# A minibinder along the edge of a ParB/Sulfiredoxin domain

The starting design was an 81-residue minibinder that met its target, a ParB/Sulfiredoxin domain-containing protein from Gammaproteobacteria, with a helix, a loop and two strands. All structures and outcomes here are unverified predictions from a structural model.

Target sequence: MRTDVKLVSIKDLYPHEETDPINFAVLLDKINQEGQWRIPLIIDRDTGIIMDGHHRYNVAAILGFSVVPCYEMSYLSEKVIILDWKTGAPFCYKRIIDYVKSGRVFPPKTTRHYFTEIFDAVRINLNELY

Starting design: MVSKEELRRLIVSLIKAIAQVLAKGDLEGLFSEVKEAAEKYGFELKSVKVKESKDGLANVRVYLYDPNGNPLELPFTFYEN

Co-folded model of the target and the binder:
């Protein structure tokens, strides 16, 4: 079970995929209503690329947060499994790094990240994230 | 000994089975689907434990025996996206 959450500067985080607007609005309302951040992002430690949590990243940006709660994984770890969203075939992480380095993001529902790890939810007051 | 390649194929098989069940919105058939996925690669399912939260996070632990009879525990976290 992972309990080692870090508050990472939002400037060091890089989305790799565009998001669906409908899920953003629902999540924004939930976070504002609760006043707490519950589900940390999952990021690659070496690049800051977001593996999971693009909508939460967008919420953080809209609310003006300077830091975002994250769990760090590595694309070099066997605990990170990436599949093509549509086909379920393996997706090479190097394609993700290359895309982000070129200033691009994939369309929504291009990749799906899975983890052979247990991540805990947190209870971080939003006032700590500014 | 189970090779890294065998383990990876098992893991992907389990991921697809669990994700399919979770997408239905109930856990009916979880044990049977995971059992089928494990047996495809010669692993024996002992049990599957799920902890869901209202935050859209599901923690799943799969307890197995490998083809040599050795116990294996595989943890997973699934997110609603």
């Amino acid at each position: 079970m992972r309990t080692d959450v870090k508050l990472v500067s939002i400037k060091d985080l890089y989305p790799h995929e565009e998001t669906d607007p409908i899920n953003f609005a629902v999540l924004l309302d939930k976070i504002n209503q609760e006043g707490q951040w519950r589900i940390p992002l999952i990021i690659d430690r070496d690049t800051g690329i977001i593996m999971d949590g693009h909508h939460r990243y967008n919420v953080a940006a809209i609310l003006g947060f300077s830091v975002v709660p994250c769990y760090e994984m590595s694309y070099l770890s066997e605990k990170v499994i990436i599949l093509d969203w549509k086909t379920g075939a393996p997706f090479c992480y190097k394609r993700i790094i290359d895309y982000v380095k070129s200033g691009r993001v994939f369309p929504p529902k291009t990749t799906r990240h899975y983890f052979t790890e247990i991540f805990d939810a947190v209870r971080i007051n939003l006032n700590e994230l500014y | 000994m189970v090779s890294k390649e065998e383990l990876r194929r098992l893991i992907v098989s389990l991921i697809k089975a669990i994700a399919q069940v979770l997408a239905k919105g109930d856990l009916e058939g979880l044990f049977s689907e995971v059992k089928e996925a494990a047996e495809k690669y010669g692993f024996e399912l002992k049990s599957v434990k799920v902890k869901e939260s209202k935050d859209g996070l599901a923690n799943v632990r799969v307890y197995l025996y490998d083809p040599n009879g050795n116990p294996l525990e595989l943890p997973f976290t699934f997110y609603e996206n």

The binder's third strand ran alongside the target, with Pro75 and Thr77 making backbone hydrogen bonds in the stretch from target Phe115 to Phe119. Its first helix laid Ile11 and Ile15 against target Ile81, while Asp55, in a loop, formed salt bridges with target Lys30 and Arg38. Each mutant was compared with the working design, the best one up to that point.

## The first helix and the strands

K4P and V12I, both in the first helix, were predicted to tighten the binder's hold. Position 4 gave up a salt bridge to target Glu78, while the longer Ile12 settled against target Leu83, which valine had only grazed. Better hydrophobic contact may have helped, though the two effects could not be separated. Both mutations entered the working design.

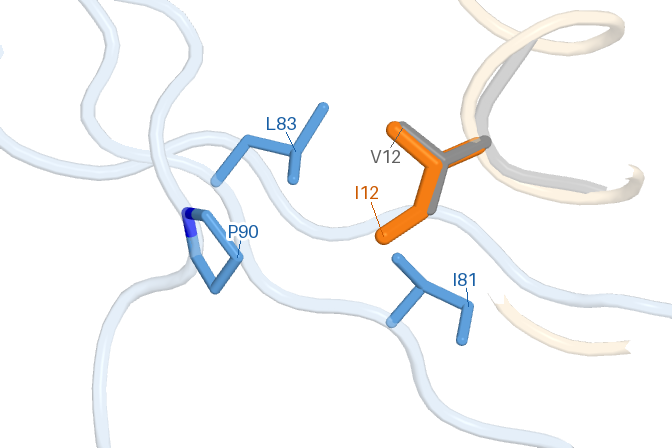
V12I near target Ile81, Leu83 and Pro90, with the old side chain in gray, the new one in orange and target residues in blue. Each close-up shows one of several predicted models, with close polar atoms joined by dashes; only those that persist from model to model count as bonds in the text.

With I15Q in that helix and N59R in the second strand, contact with the target was expected to weaken sharply. Binder Ile15 had rested on target Ile81 and Tyr114, and Asn59 on target Ile118. The mutant could not be placed reliably, perhaps because polar glutamine and charged arginine suited those greasy surfaces poorly.

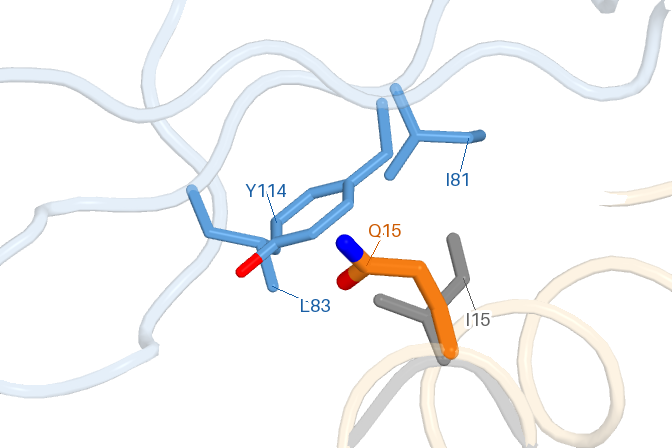
I15Q laid onto the earlier design's pose, beside target Ile81, Leu83 and Tyr114.

L57Q and Y79F, in the second and third strands, strengthened the modelled complex. Position 57 traded contact with target Ile39 for a hydrogen bond to the backbone of target Phe119. Phe79 kept tyrosine's place among target Ile39, Ile42, Asp52, Phe115 and Phe119, though a backbone hydrogen bond to target Arg112 dropped out. This mostly hydrophobic pocket may prefer a ring without a hydroxyl. Both mutations were carried forward.

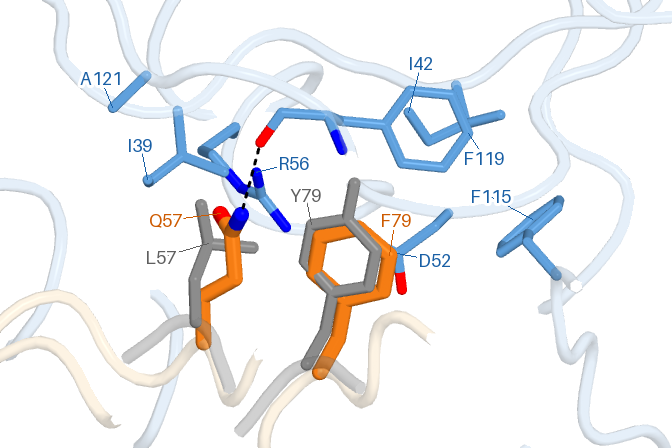
Y79F and L57Q among target Ile39, Ile42, Asp52, Phe115 and Phe119.

Under I11V and I15V, both in the first helix, predicted binding was much worse. Val11 still reached target Ile81 and Thr116, but Val15 kept only Tyr114 and let go of Ile81. Binder Pro75 also lost its packing against target Glu117. Each valine is a carbon shorter than isoleucine, which probably left this surface underfilled.

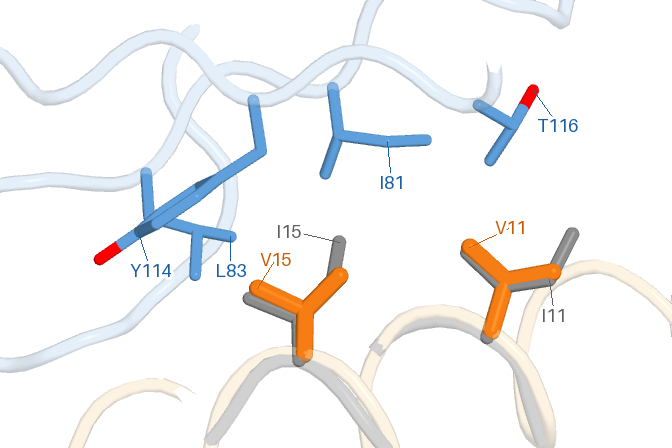
I15V and I11V facing target Ile81, Leu83, Tyr114 and Thr116.

## The pocket at position 79 and the neighbouring strand residues

I15M in the helix and F79Y in the third strand left the computed hold far looser. No dependable arrangement emerged to replace the contacts of Ile15 with target Ile81 and Tyr114, or of Phe79 with its pocket. Tyrosine had occupied that pocket in the starting design, casting some suspicion on methionine, which is hydrophobic but more flexible than isoleucine and unbranched.

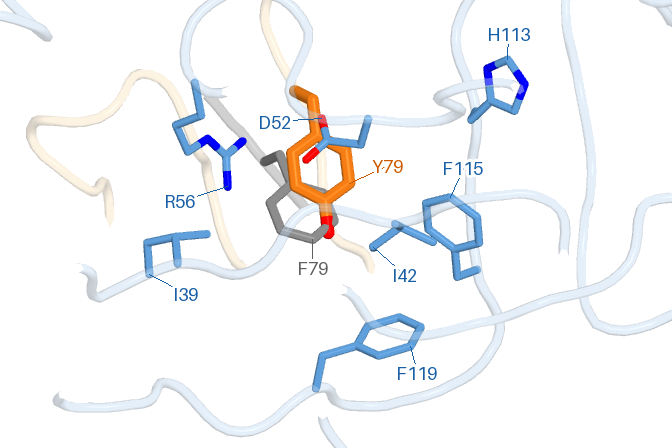
F79Y with target Ile39, Ile42, Asp52, Phe115 and Phe119.

When F76I and T77I were applied to the third strand, the predicted association weakened greatly, and the binder's position became uncertain. Phe76 had covered target Thr116. Thr77 had paired with the backbone of target Phe115 and Glu117, added a side-chain hydrogen bond to the Glu117 backbone and leaned on Phe119. Isoleucines suit strands, but could supply neither the ring nor the hydroxyl.

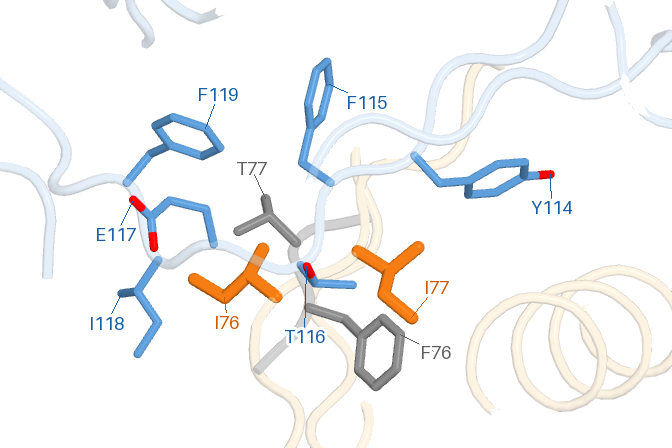
T77I and F76I along the target stretch from Tyr114 to Phe119.

Owing to A19S in the first helix and F79Y, the complex was predicted to weaken. Ser19, like alanine, only brushed target Tyr114. Tyr79 kept most of the pocket but lost target Phe119. That fitted a preference for phenylalanine, although the serine may have contributed.

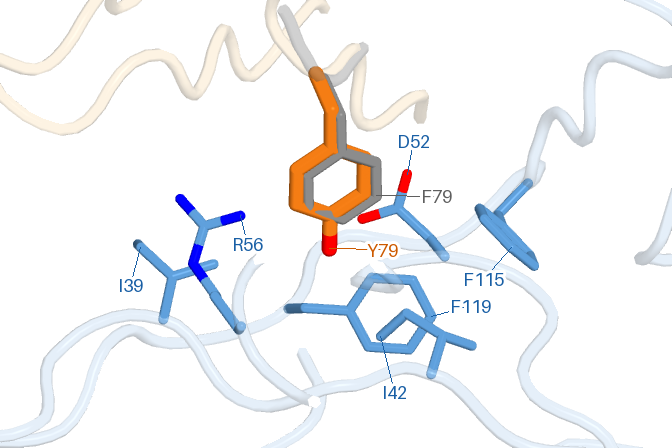
F79Y surrounded by target Ile39, Ile42, Asp52, Arg56, Phe115 and Phe119.

## The loop and its surroundings

Under D55N in the loop and F79M in the third strand, modelled binding was worse. Neutral Asn55 still lay against target Arg38 and Ile39, but the salt bridges to Lys30 and Arg38 gave way to a hydrogen bond with Lys30. Met79 retained target Ile42 and Asp52 while losing Ile39, Phe115 and Phe119. Either the missing charge or the missing ring could have been responsible.

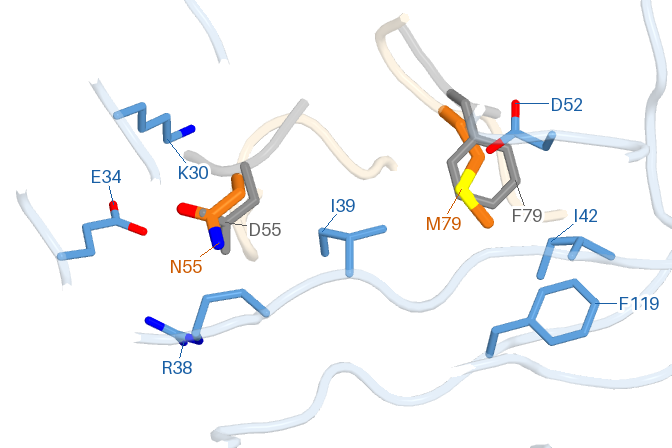
F79M and D55N with target Lys30, Arg38, Ile39, Ile42, Asp52 and Phe119.

S32E in the second helix and S53D in the first strand loosened the predicted grip. Neither serine had touched the target consistently. Glu32 stayed clear too, and Asp53 merely skimmed target Ala121, so the contacts did not explain the loss.

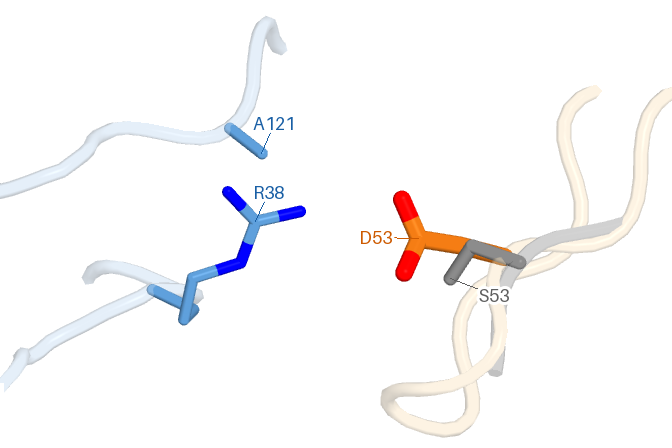
S53D near target Arg38 and Ala121.

With D55R in the loop and N59S in the second strand, the interaction was expected to weaken severely. Ser59 preserved the contact with target Ile118. Arg55, however, lost aspartate's salt bridges and packing, and brought a positive charge close to target Arg38. Repulsion in place of attraction was the likelier cause.

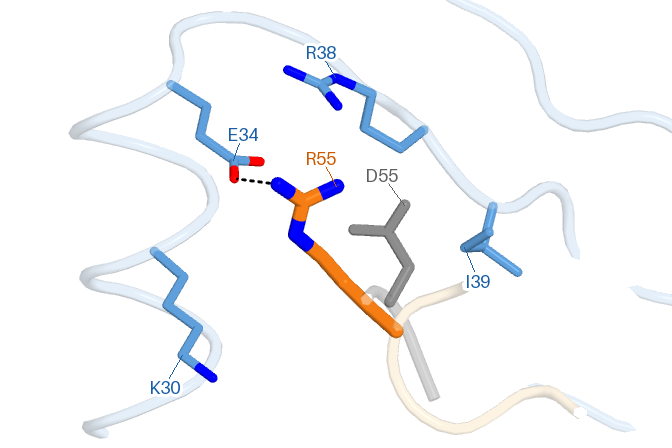
D55R beside target Lys30, Glu34, Arg38 and Ile39.

K54P in the loop and F76R in the third strand greatly weakened the computed complex, leaving no trustworthy placement. In the working design, the backbone of Lys54 had hydrogen-bonded to target Lys30, with its charge near target Arg38. Proline removed that charge but could have distorted the loop, while arginine replaced the ring over target Thr116 with a flexible, charged chain.

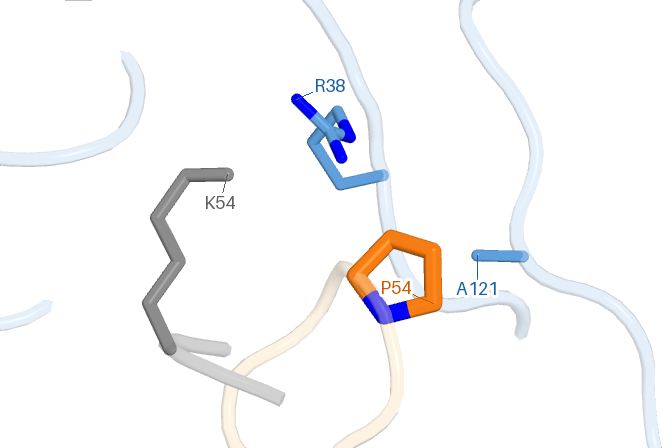
K54P laid onto the earlier design's pose, near target Arg38 and Ala121.

## The surface around target Thr116, Glu117 and Ile118

Under I12V in the first helix and R61Y in the second strand, predicted binding was far worse. Val12 and Tyr61 sat against target Leu83 and Ile118 respectively, where their predecessors had made only glancing contact in the working design. Meanwhile binder Pro75 lost its packing against target Glu117. The local gains did not explain the result, though a disturbed third strand might.

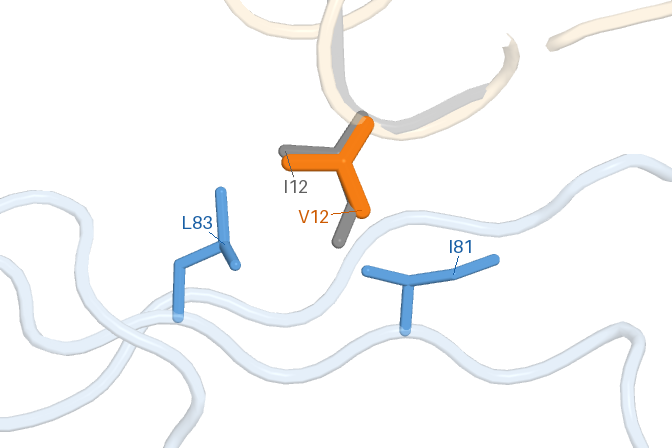
I12V next to target Ile81 and Leu83.

F76Y alone left the modelled hold much looser. This third-strand position had rested on target Thr116, and adding just a hydroxyl left the binder without a reliable docking position. The site may have had no room for the extra oxygen, or no partner to satisfy it.

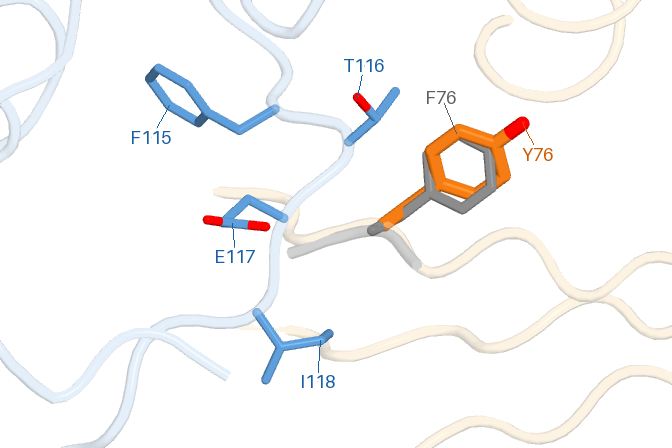
F76Y beside target Phe115, Thr116, Glu117 and Ile118.

When P75Y was applied to the same strand, contact was predicted to weaken markedly. Tyr75 kept the backbone hydrogen bond to target Glu117 and the contact with Ile118, but no longer nestled against Glu117. Proline's compact ring and constrained backbone probably fitted this spot in a way tyrosine could not.

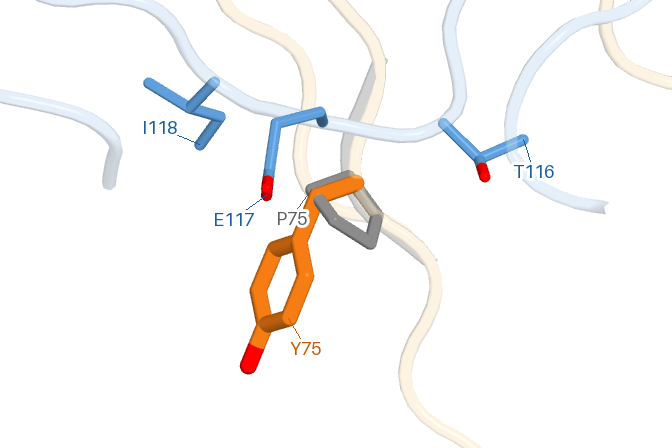
P75Y against target Thr116, Glu117 and Ile118.

Owing to A19P in the first helix and P75Q in the third strand, the predicted complex weakened drastically and had no well-defined arrangement. Ala19 had hardly met target Tyr114, but a proline there could have broken the helix. Glutamine also gave up the rigid ring that had lain against target Glu117 and Ile118.

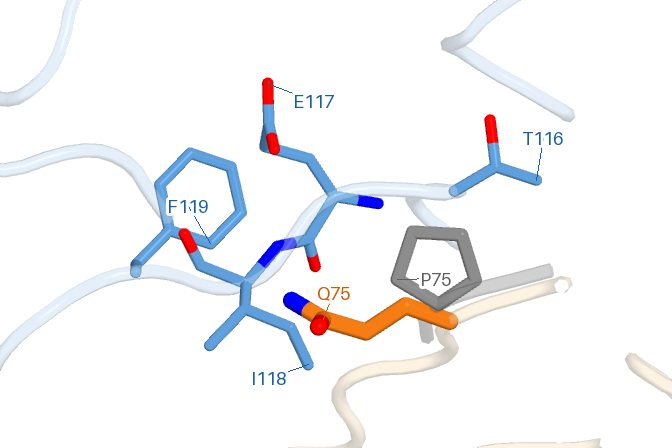
P75Q laid onto the earlier design's pose, alongside target Thr116 to Phe119.

## The second strand

Under Q57M, computed binding was better. Glutamine's hydrogen bond to the backbone of target Phe119 disappeared, and methionine instead lay against target Ile39 and Ala121. Binder Asn59 took up a hydrogen bond to that same backbone, and binder Arg61 settled onto target Ile118. The long nonpolar side chain apparently added packing while a neighbour met the polar need. Met57 joined the working design.

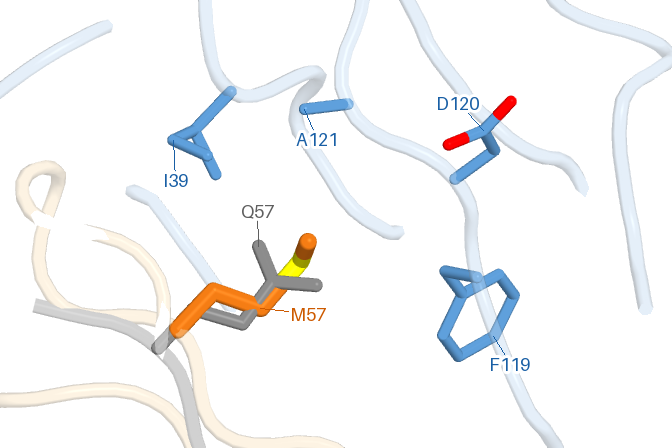
Q57M among target Ile39, Phe119, Asp120 and Ala121.

## The patch shared by the first helix and third strand

I15R in the helix and F78D in the strand left the predicted hold far looser, with the binder's location unresolved. Ile15 and Phe78 had both pressed against target Tyr114, and Ile15 against target Ile81 too. Burying charged groups on this hydrophobic patch would probably have been costly.

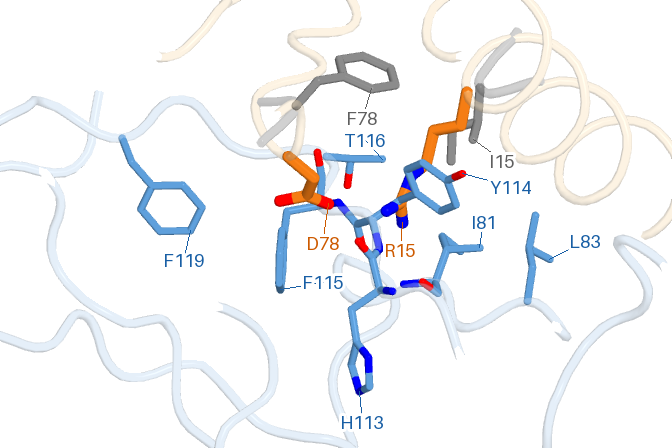
I15R and F78D laid onto the earlier design's pose, near target Ile81, Tyr114 and Phe115.

With I15A and F76L, the modelled interaction weakened substantially. Ala15 kept target Tyr114 but fell short of Ile81, and Leu76 only brushed target Thr116 and its neighbours. Binder Arg61 lost target Ile118, while both the hydrogen bond from Thr77 and the packing of Phe79 on target Phe119 vanished. The smaller side chains seemed to unsettle the wider interface.

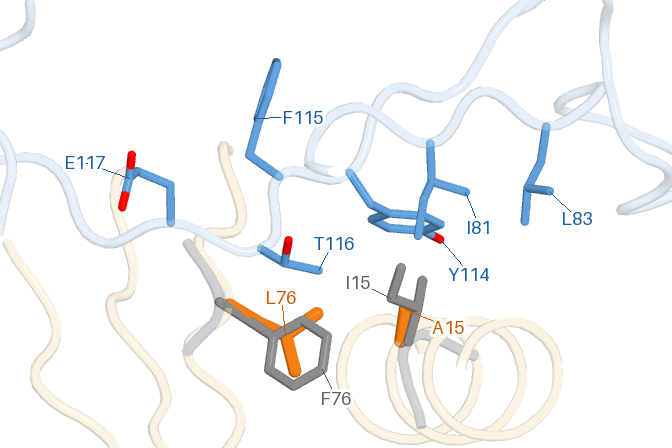
F76L and I15A facing target Ile81, Tyr114 and Thr116.

I15R and F76Y together were predicted to weaken the complex greatly, and no credible placement was found. Position 15 brought a charge to target Ile81 and Tyr114, and position 76 a hydroxyl to the ring over target Thr116. F76Y had already produced a large predicted loss alone, so arginine's share remained unknown.

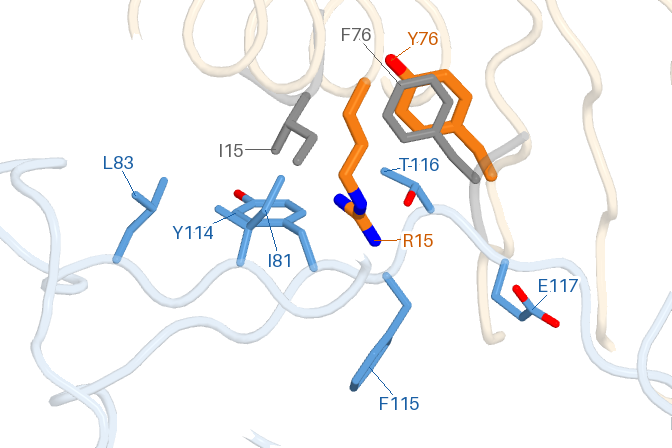
I15R and F76Y near target Ile81, Tyr114, Phe115 and Thr116.

## What the target wants from a binder

The best design overall differed from the start by K4P, V12I, L57M and Y79F. Its predicted binding was far better, and its interface was modelled with confidence.

Final design: MVSPEELRRLIISLIKAIAQVLAKGDLEGLFSEVKEAAEKYGFELKSVKVKESKDGMANVRVYLYDPNGNPLELPFTFFEN

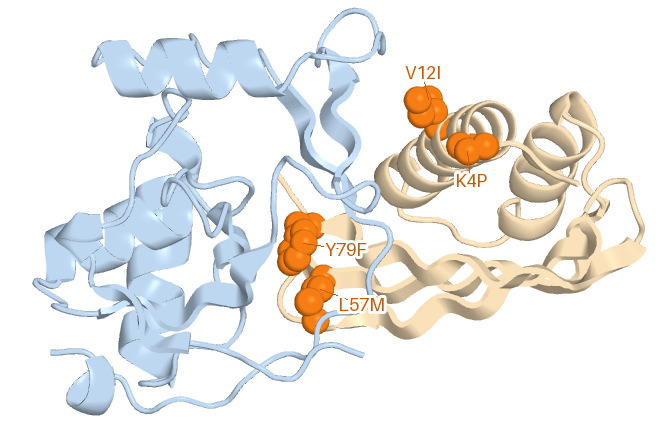
The whole final complex, with the target in pale blue, the binder in pale orange and side chains that differ from the start as orange spheres.

The predictions favored a binder strand paired with the backbone of target Phe115 and Glu117, carrying compact Pro75, hydrogen-bonding Thr77 and phenylalanines at 76, 78 and 79. Those rings met target Thr116, Tyr114 and the pocket around Ile42, respectively. Single mutations gave the clearest evidence, arguing against tyrosine at either 75 or 76.

On the binder's helix, they favored full-sized branched hydrophobic residues, with Ile11 and Ile15 over target Ile81 and Ile12 near target Leu83. Every mutant that replaced Ile15 fared far worse, though each carried a second mutation. Elsewhere they favored a negative charge at binder position 55, facing target Lys30 and Arg38, and methionine over glutamine at 57, against target Ile39 and Ala121.

The changes to avoid, on these predictions, were shrinking the hydrophobic side chains at the interface, putting charges or extra hydroxyls in their place, and turning a positive charge toward target Arg38.